# Tuning a nanobody against a MerR regulator

The target is a DNA-binding transcriptional MerR regulator from Actinomycetes.

Target sequence: MSIAEAARLSGVSVHTLRYYERSGMMPTTPMRTSGGTRRYGSAELEWIHTCKKLRSLGMSTDLIRRYVDLVRAGPGNEADRLHLLEAQRERVLAQQAQLSMDLEMINGKIQAYRERLEQGSADKIWSVPREP

Starting nanobody, numbered sequentially: EVQLVESGGGTVQPGGSLRLSCEVSGTISRIEMMGWDRQAPGKQRELVATIRSDGVINYADSVKGRFAISRDKDKNTVYLEMNNLKPEDTAVYYCDVFYTLEGEIDIYESWGQGTQVTVSS

In silico complex, binder last:
Amino acid sequence: MSIAEAARLSGVSVHTLRYYERSGMMPTTPMRTSGGTRRYGSAELEWIHTCKKLRSLGMSTDLIRRYVDLVRAGPGNEADRLHLLEAQRERVLAQQAQLSMDLEMINGKIQAYRERLEQGSADKIWSVPREP
Amino acid sequence: EVQLVESGGGTVQPGGSLRLSCEVSGTISRIEMMGWDRQAPGKQRELVATIRSDGVINYADSVKGRFAISRDKDKNTVYLEMNNLKPEDTAVYYCDVFYTLEGEIDIYESWGQGTQVTVSS
Repeated sequence: MSIAEAARLSGVSVHTLRYYERSGMMPTTPMRTSGGTRRYGSAELEWIHTCKKLRSLGMSTDLIRRYVDLVRAGPGNEADRLHLLEAQRERVLAQQAQLSMDLEMINGKIQAYRERLEQGSADKIWSVPREP
Repeated sequence: EVQLVESGGGTVQPGGSLRLSCEVSGTISRIEMMGWDRQAPGKQRELVATIRSDGVINYADSVKGRFAISRDKDKNTVYLEMNNLKPEDTAVYYCDVFYTLEGEIDIYESWGQGTQVTVSS
């Protein structure tokens, strides 16, 4: 499929795919037609999807390239690949902890407003009638 | 937005030299890669040279050993020194920049309007 079709199917821009190709973020080079047009296959699409997910989790382009370099170097460096992923896991865990703290803060504010509304409603039940 | 200002094109005799420059301005979180493409009349746009943010450089085979790309990080400026120019180097040369914006996962691309390089015999 064309780069334009790959962009549509993967949900990333054509500019992002051009960058992946030029910057060494693709483990395989897309085949070219006799006219020089890029041809993306299922392996490229699976990698683009994986790359998109890793980026959304906060993995830098530099770190992704390091992972791609290890993949291209062939078997025998699986421990190095694992260490890269473990480092990213720690970042994700830290983000999760921060989101949990943010949720507790919002819940606290919600509870405070609910209590004020309850007291305000009770006050209105006993309040002096408003004059026009 | 991002703006690119190209300069340094012109007409030169075979064997001559030119230096292109491209200054990038605008709101950018990080420049990922800078470089140059070219397009000769009736031909597809082709990569000439790139320089990644980590300093890794790549050249098209047709210009290797004759062209040199460099970057001034303080000014967000990329240069292309073109030596031993040949008639087949005649093309419009486009500055090409890949960059990120804060909080976004996508990679953005901007390019200049192009500068003409003509190598006349």

All structures and binding effects here come from computation, not measurement.

## 1. Positions 100 and 106

What does aspartate in place of Thr100 do alongside isoleucine in place of Asp106? In the binder's CDR3 loop, Thr100 grazes target Arg55 and Asp106 hydrogen-bonds to target Thr16.

Prediction: The mutant scores below the starting design, with no reliable pose. Isoleucine's side chain cannot hydrogen-bond, but either substitution could be responsible.

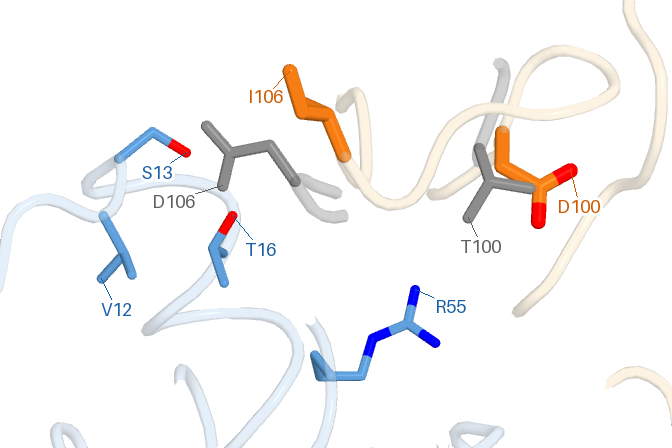
Asp100 and Ile106 with target Val12, Ser13, Thr16 and Arg55; old side chains are gray, new ones orange and target residues blue. The close-ups each come from a single predicted structure, whose polar contacts are dashed; a bond that most other predictions lack is treated as absent in the text.

## 2. Positions 100 and 101

How about serine in place of Thr100, with arginine in place of Leu101? Thr100 brushes target Arg55, while its CDR3 neighbor makes no lasting contact.

Prediction: Predicted binding is improved, and this becomes the running best. Neither new residue adds a contact, but the binder's Glu104 backbone now hydrogen-bonds to target Arg55, and its Asp106 to the backbone of target Ser13. The pair may help indirectly by settling the loop.

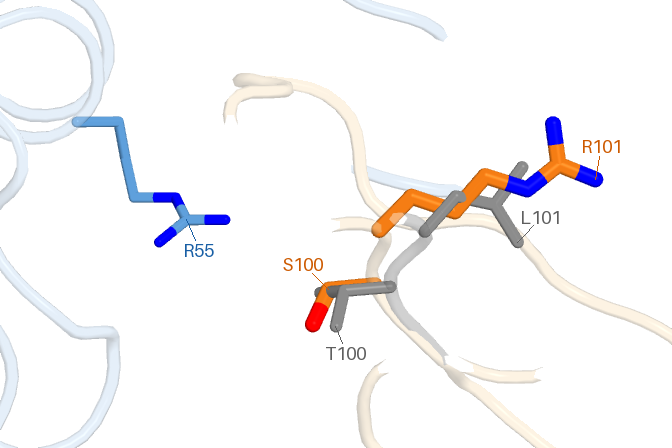
Ser100 and Arg101 with target Arg55.

## 3. Position 98

What happens with glycine in place of Phe98? This CDR3 ring rests against Arg18, Tyr19 and Arg22 on a target helix.

Prediction: Predicted affinity falls. Glycine makes no stable contact, and framework Asp37 loses its salt bridges to target Arg18 and Arg22. New polar contacts with target Arg55 and Arg65 apparently cannot replace the ring's broad packing surface.

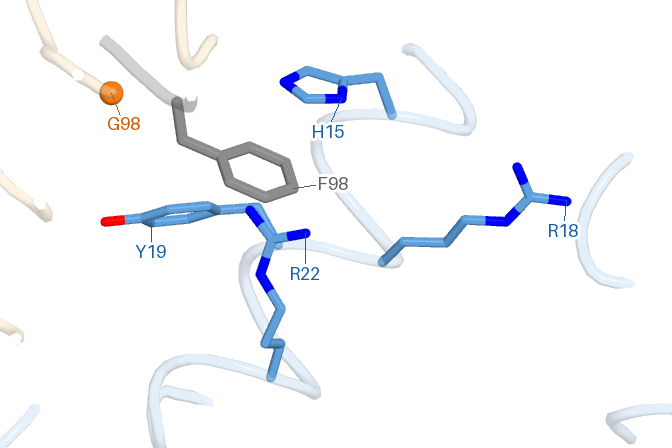
Gly98 with target His15, Arg18, Tyr19 and Arg22.

## 4. Positions 107 and 109

Can CDR3 take glutamine in place of Ile107 and aspartate in place of Glu109? Ile107 lies against target Thr16 and Tyr19, with a backbone hydrogen bond to Thr16. Glu109 packs against target His15 and Arg18, hydrogen-bonding to the first and forming a salt bridge with the second.

Prediction: The mutant is far inferior by the score and has no dependable pose. Making a hydrophobic contact polar and shortening an acid's reach could each be costly.

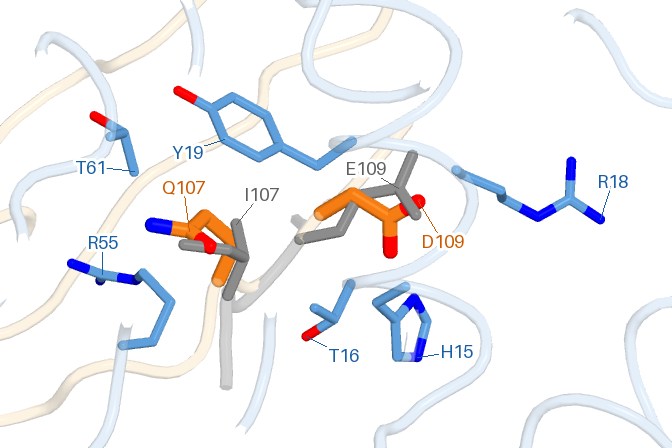
Gln107 and Asp109 with target His15, Thr16, Arg18, Tyr19, Arg55 and Thr61.

## 5. Position 52

What comes of asparagine in place of Arg52? This CDR2 arginine hydrogen-bonds to the backbone of target Ser23 and leans on both Ser23 and the similarly charged Arg65.

Prediction: Predicted binding is essentially unchanged, so Arg52 stays. Asparagine only skims those residues, and binder Ser53 gains a hydrogen bond to target Asp62. Relief from charge repulsion may offset the contacts lost here and elsewhere.

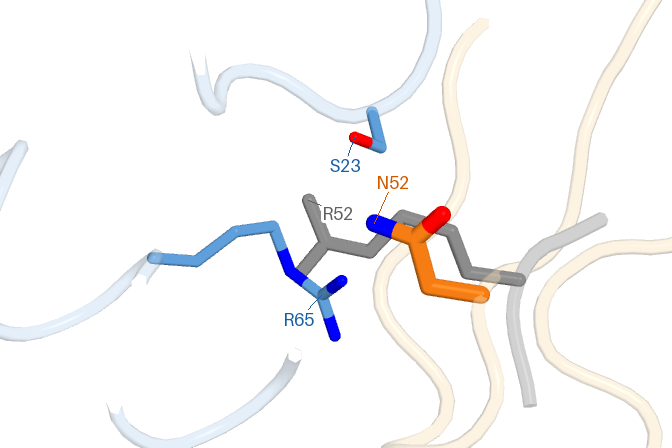
Asn52 with target Ser23 and Arg65.

## 6. Position 33

How does glutamate in place of Met33 fare? This CDR1 methionine nestles against target Tyr19, Arg22 and Ser23.

Prediction: Predicted affinity rises, giving a new running best. Glu33 still packs against Tyr19, and adds a hydrogen bond to it and a salt bridge with Arg22. An acid probably suits this spot because it answers the arginine's charge.

The pose also shifts. Binder Ser53, Phe98 and Ser100 gain contacts with target Asp62, His15 and Arg55, respectively, while binder Glu32 lets go of Tyr19.

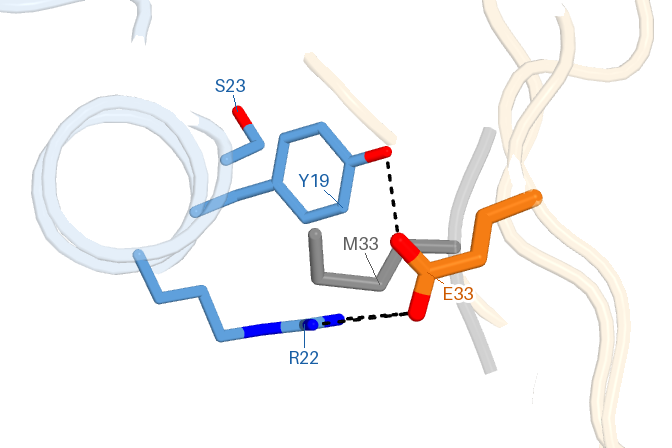
Glu33 with target Tyr19, Arg22 and Ser23.

## 7. Positions 98 and 106

What about tryptophan in place of Phe98, plus glutamate in place of Asp106? Phe98 now sits against target His15 and Tyr19, and Asp106 hydrogen-bonds to target Thr16.

Prediction: The mutant scores far below the running best, without a trustworthy pose. The larger ring may crowd the helix, though this pair cannot establish that.

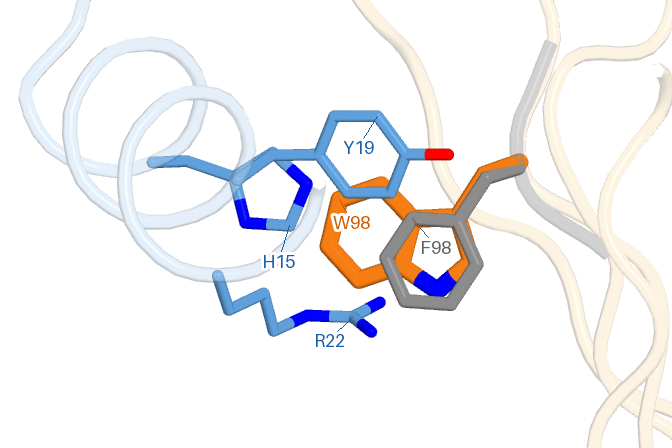
Trp98, laid onto the earlier design's pose, with target His15, Tyr19 and Arg22.

## 8. Positions 33 and 106

What follows from tryptophan in place of Glu33 and serine in place of Asp106? Glu33 engages target Tyr19 and Arg22, while Asp106 bonds to target Thr16.

Prediction: Predicted binding is sharply reduced, and no convincing pose emerges. Tryptophan adds bulk and cannot form the salt bridge with Arg22, a plausible cause, although serine removes an acid too.

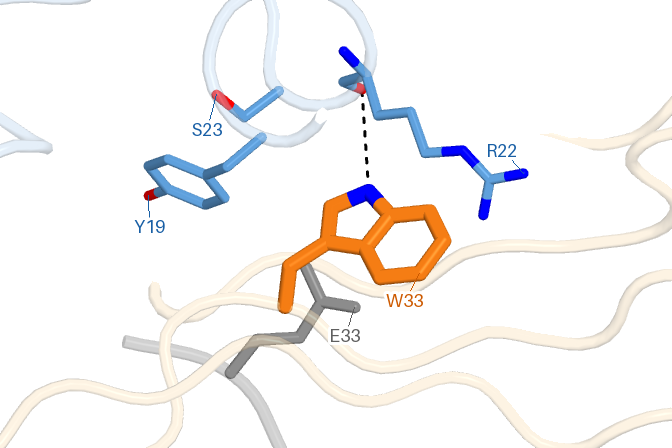
Trp33 with target Tyr19, Arg22 and Ser23.

## 9. Positions 54 and 105

How does the binder respond to glutamate in place of Asp54 and leucine in place of Ile105? Asp54, in CDR2, lies near another acid, target Asp62. Ile105, in CDR3, tucks against target Val12, Tyr20, Cys51 and Lys52, and its backbone hydrogen-bonds to Tyr20.

Prediction: This mutant is inferior by the score. Glu54 forms a salt bridge with target Arg65 but presses against Asp62. Leu105 touches Lys52 and Arg55, moving its backbone bond to Arg55. Leaving the largely hydrophobic patch may be the cost, though the substitutions are not tested separately.

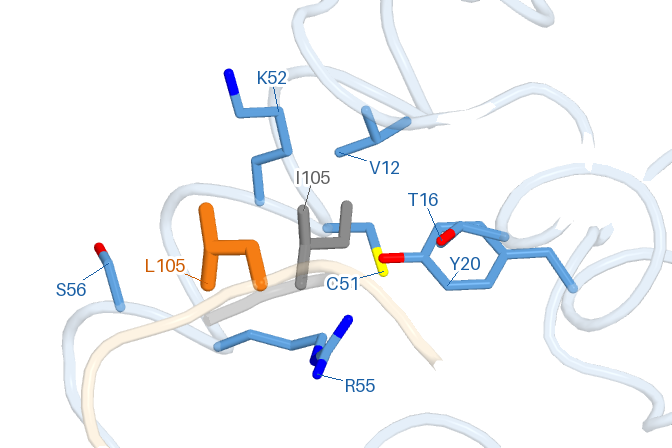
Leu105 with target Val12, Thr16, Tyr20, Cys51, Lys52, Arg55 and Ser56.

## 10. Positions 54 and 103

What is the effect of asparagine in place of Asp54, with proline in place of Gly103? Asp54 sits near target Asp62, and Gly103, in CDR3, lightly touches target Arg55 and Ser56.

Prediction: Predicted affinity falls steeply. Asn54 packs against Asp62, while Pro103 makes no persistent contact. Binder Ile105 loses target Val12, and binder Phe98 loses target His15. Proline may distort the loop, but asparagine could also contribute.

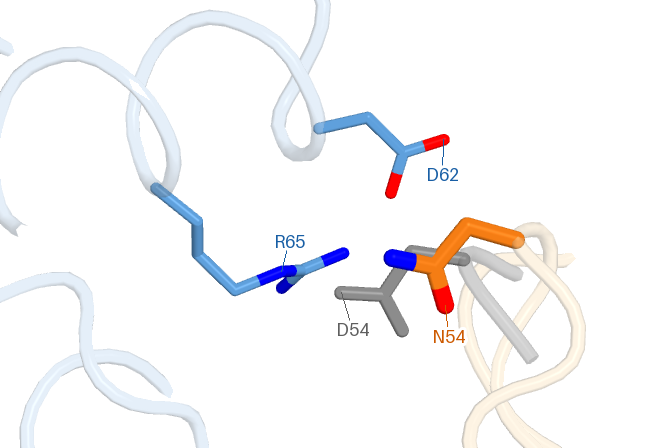
Asn54 with target Asp62 and Arg65.

## 11. Position 100

What does arginine in place of Ser100 bring? The serine hydrogen-bonds to target Arg55.

Prediction: Predicted binding is greatly reduced, leaving the pose uncertain. A long, positive side chain beside Arg55 probably brings both crowding and repulsion.

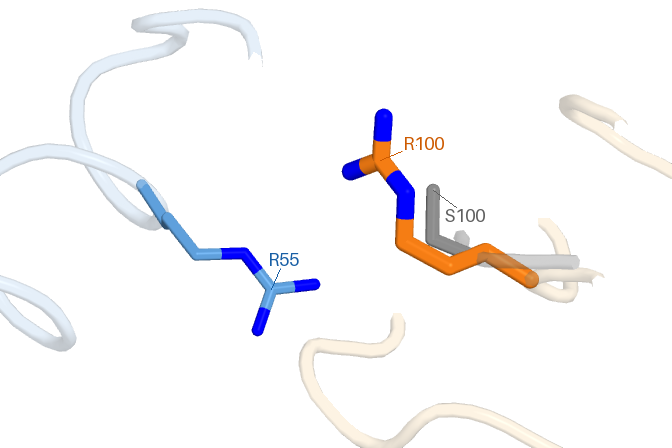
Arg100 with target Arg55.

## 12. Position 106

What does serine in place of Asp106 do on its own? The aspartate's contact is its hydrogen bond to target Thr16.

Prediction: The mutant scores about level with the running best, which keeps Asp106. Serine only brushes Thr16, so that bond seems dispensable. This also points to Trp33 as the main problem in mutant 8.

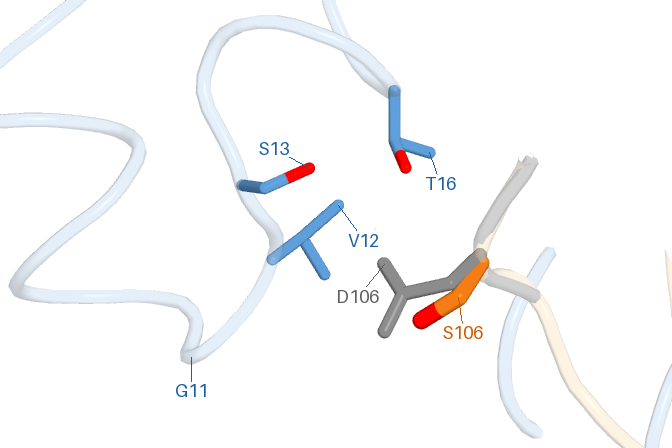
Ser106 with target Gly11, Val12, Ser13 and Thr16.

## 13. Position 105

How does valine in place of Ile105 compare? Isoleucine occupies the patch formed by target Val12, Tyr20, Cys51 and Lys52.

Prediction: Predicted binding is practically unchanged, and Ile105 is retained. Valine keeps that packing and the backbone bond to Tyr20, and also touches target Arg55. Unlike leucine, both residues branch at the beta carbon, a shape that may suit this patch.

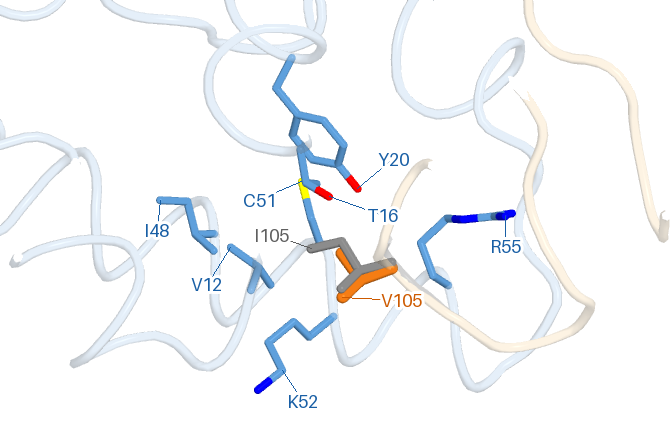
Val105 with target Val12, Thr16, Tyr20, Ile48, Cys51, Lys52 and Arg55.

## 14. Positions 99 and 106

What about tryptophan in place of Tyr99, together with glutamate in place of Asp106? Tyr99, in CDR3, has no regular target contact, while Asp106 bonds to target Thr16.

Prediction: The mutant is superior by the score and becomes the running best. Trp99 also stays off the target. Glu106 packs against the target loop at Val12 and Ser13, and hydrogen-bonds to Thr16 and to Ser13's side chain and backbone.

Glutamate's extra reach is a plausible explanation, though Trp99 could help indirectly. Since Glu106 is accommodated here, Trp98 looks the likelier problem in mutant 7.

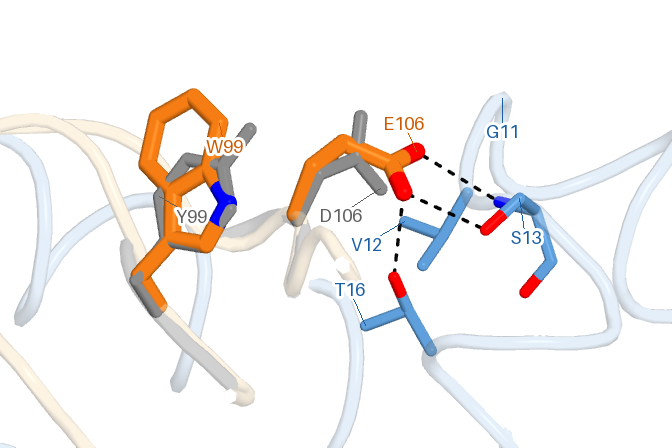
Trp99 and Glu106 with target Gly11, Val12, Ser13 and Thr16.

## 15. Position 107

What happens with serine in place of Ile107? The isoleucine now lies against target Tyr19 and Tyr20, its backbone still bonded to Thr16.

Prediction: Predicted affinity falls a long way, and no reliable pose is found. Serine could still make the backbone bond, so the loss probably reflects missing hydrophobic bulk against the tyrosines.

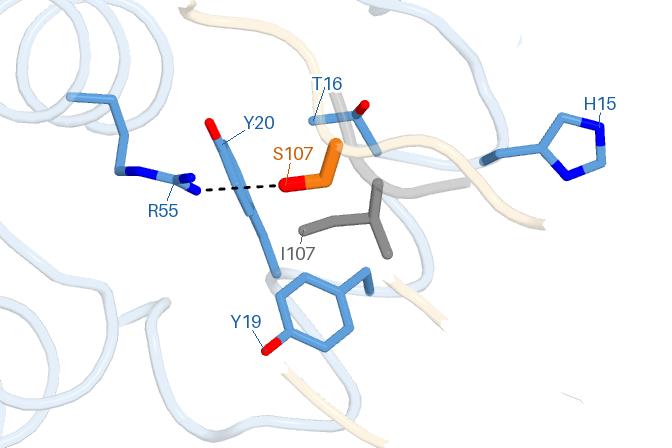
Ser107 with target His15, Thr16, Tyr19, Tyr20 and Arg55.

## 16. Positions 54 and 107

How does the binder fare with proline in place of both Asp54 and Ile107? Asp54, still near target Asp62, now forms a salt bridge with Arg65. Ile107 contacts target Thr16, Tyr19 and Tyr20.

Prediction: The mutant scores far below the running best and lacks a credible pose. Proline restricts the backbone and has no amide hydrogen to donate. Losing Ile107 fits the earlier results, but Pro54 also gives up a salt bridge.

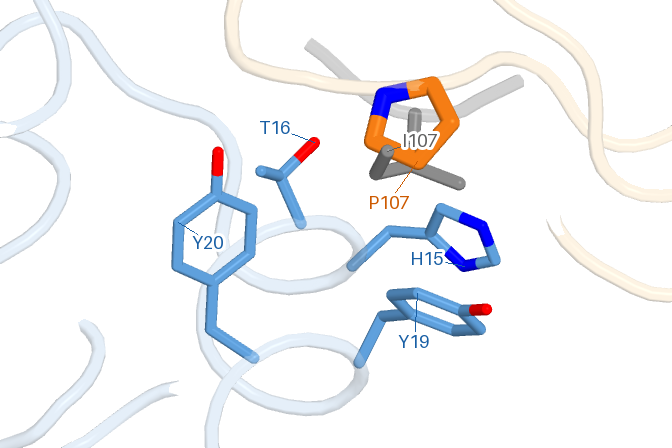
Pro107, laid onto the earlier design's pose, with target His15, Thr16, Tyr19 and Tyr20.

## 17. Position 30

What comes of proline in place of Arg30? This CDR1 arginine hydrogen-bonds to target Thr61 and forms a salt bridge with Asp62.

Prediction: Predicted binding is about unchanged, so Arg30 remains. Proline makes no lasting contact, and the contacts do not explain why that costs so little.

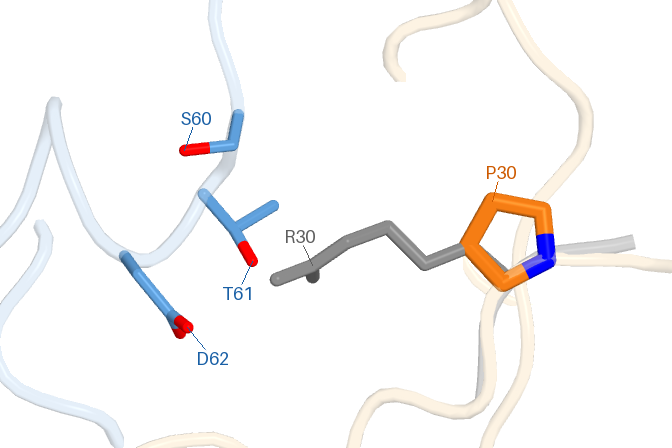
Pro30 with target Ser60, Thr61 and Asp62.

## The final design

Mutant 14 is the overall best, carrying Glu33, Trp99, Ser100, Arg101 and Glu106. It scores far above the starting nanobody, with a predicted interface of moderate confidence.

Final sequence: EVQLVESGGGTVQPGGSLRLSCEVSGTISRIEEMGWDRQAPGKQRELVATIRSDGVINYADSVKGRFAISRDKDKNTVYLEMNNLKPEDTAVYYCDVFWSREGEIEIYESWGQGTQVTVSS

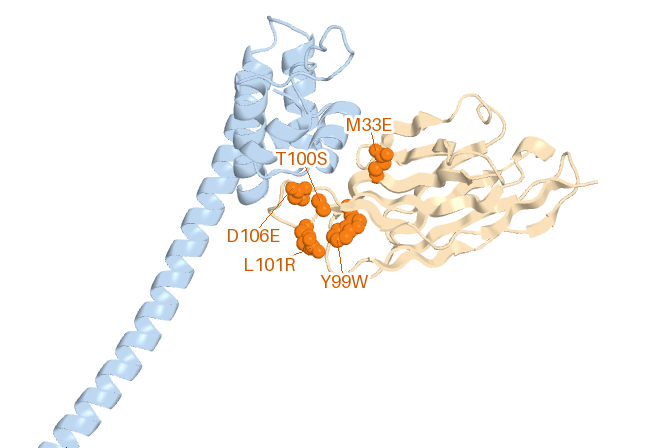
The final complex, with the target pale blue, the binder pale orange and side chains that differ from the start as orange spheres.

## What this target wants

The predictions favor hydrophobic packing along the target helix that bears His15, Tyr19 and Tyr20. In the binder, that means phenylalanine at 98, isoleucine at 107, and isoleucine or valine at 105, reaching toward target Val12 and Cys51.

Around this core, they favor glutamate at binder position 33 to pair with target Arg22, and a small serine at 100 beside target Arg55. Glutamate at 106, facing target Ser13 and Thr16, is favored in combination with Trp99. Binder positions 30 and 52 appear more forgiving.

The predictions argue most clearly against glycine at 98, serine at 107 and arginine at 100. Tryptophan at 33 or 98, leucine at 105, glutamine at 107 and proline at 103 or 107 also look unfavorable, as does replacing Asp54 or shortening Glu109, though that evidence comes from paired substitutions.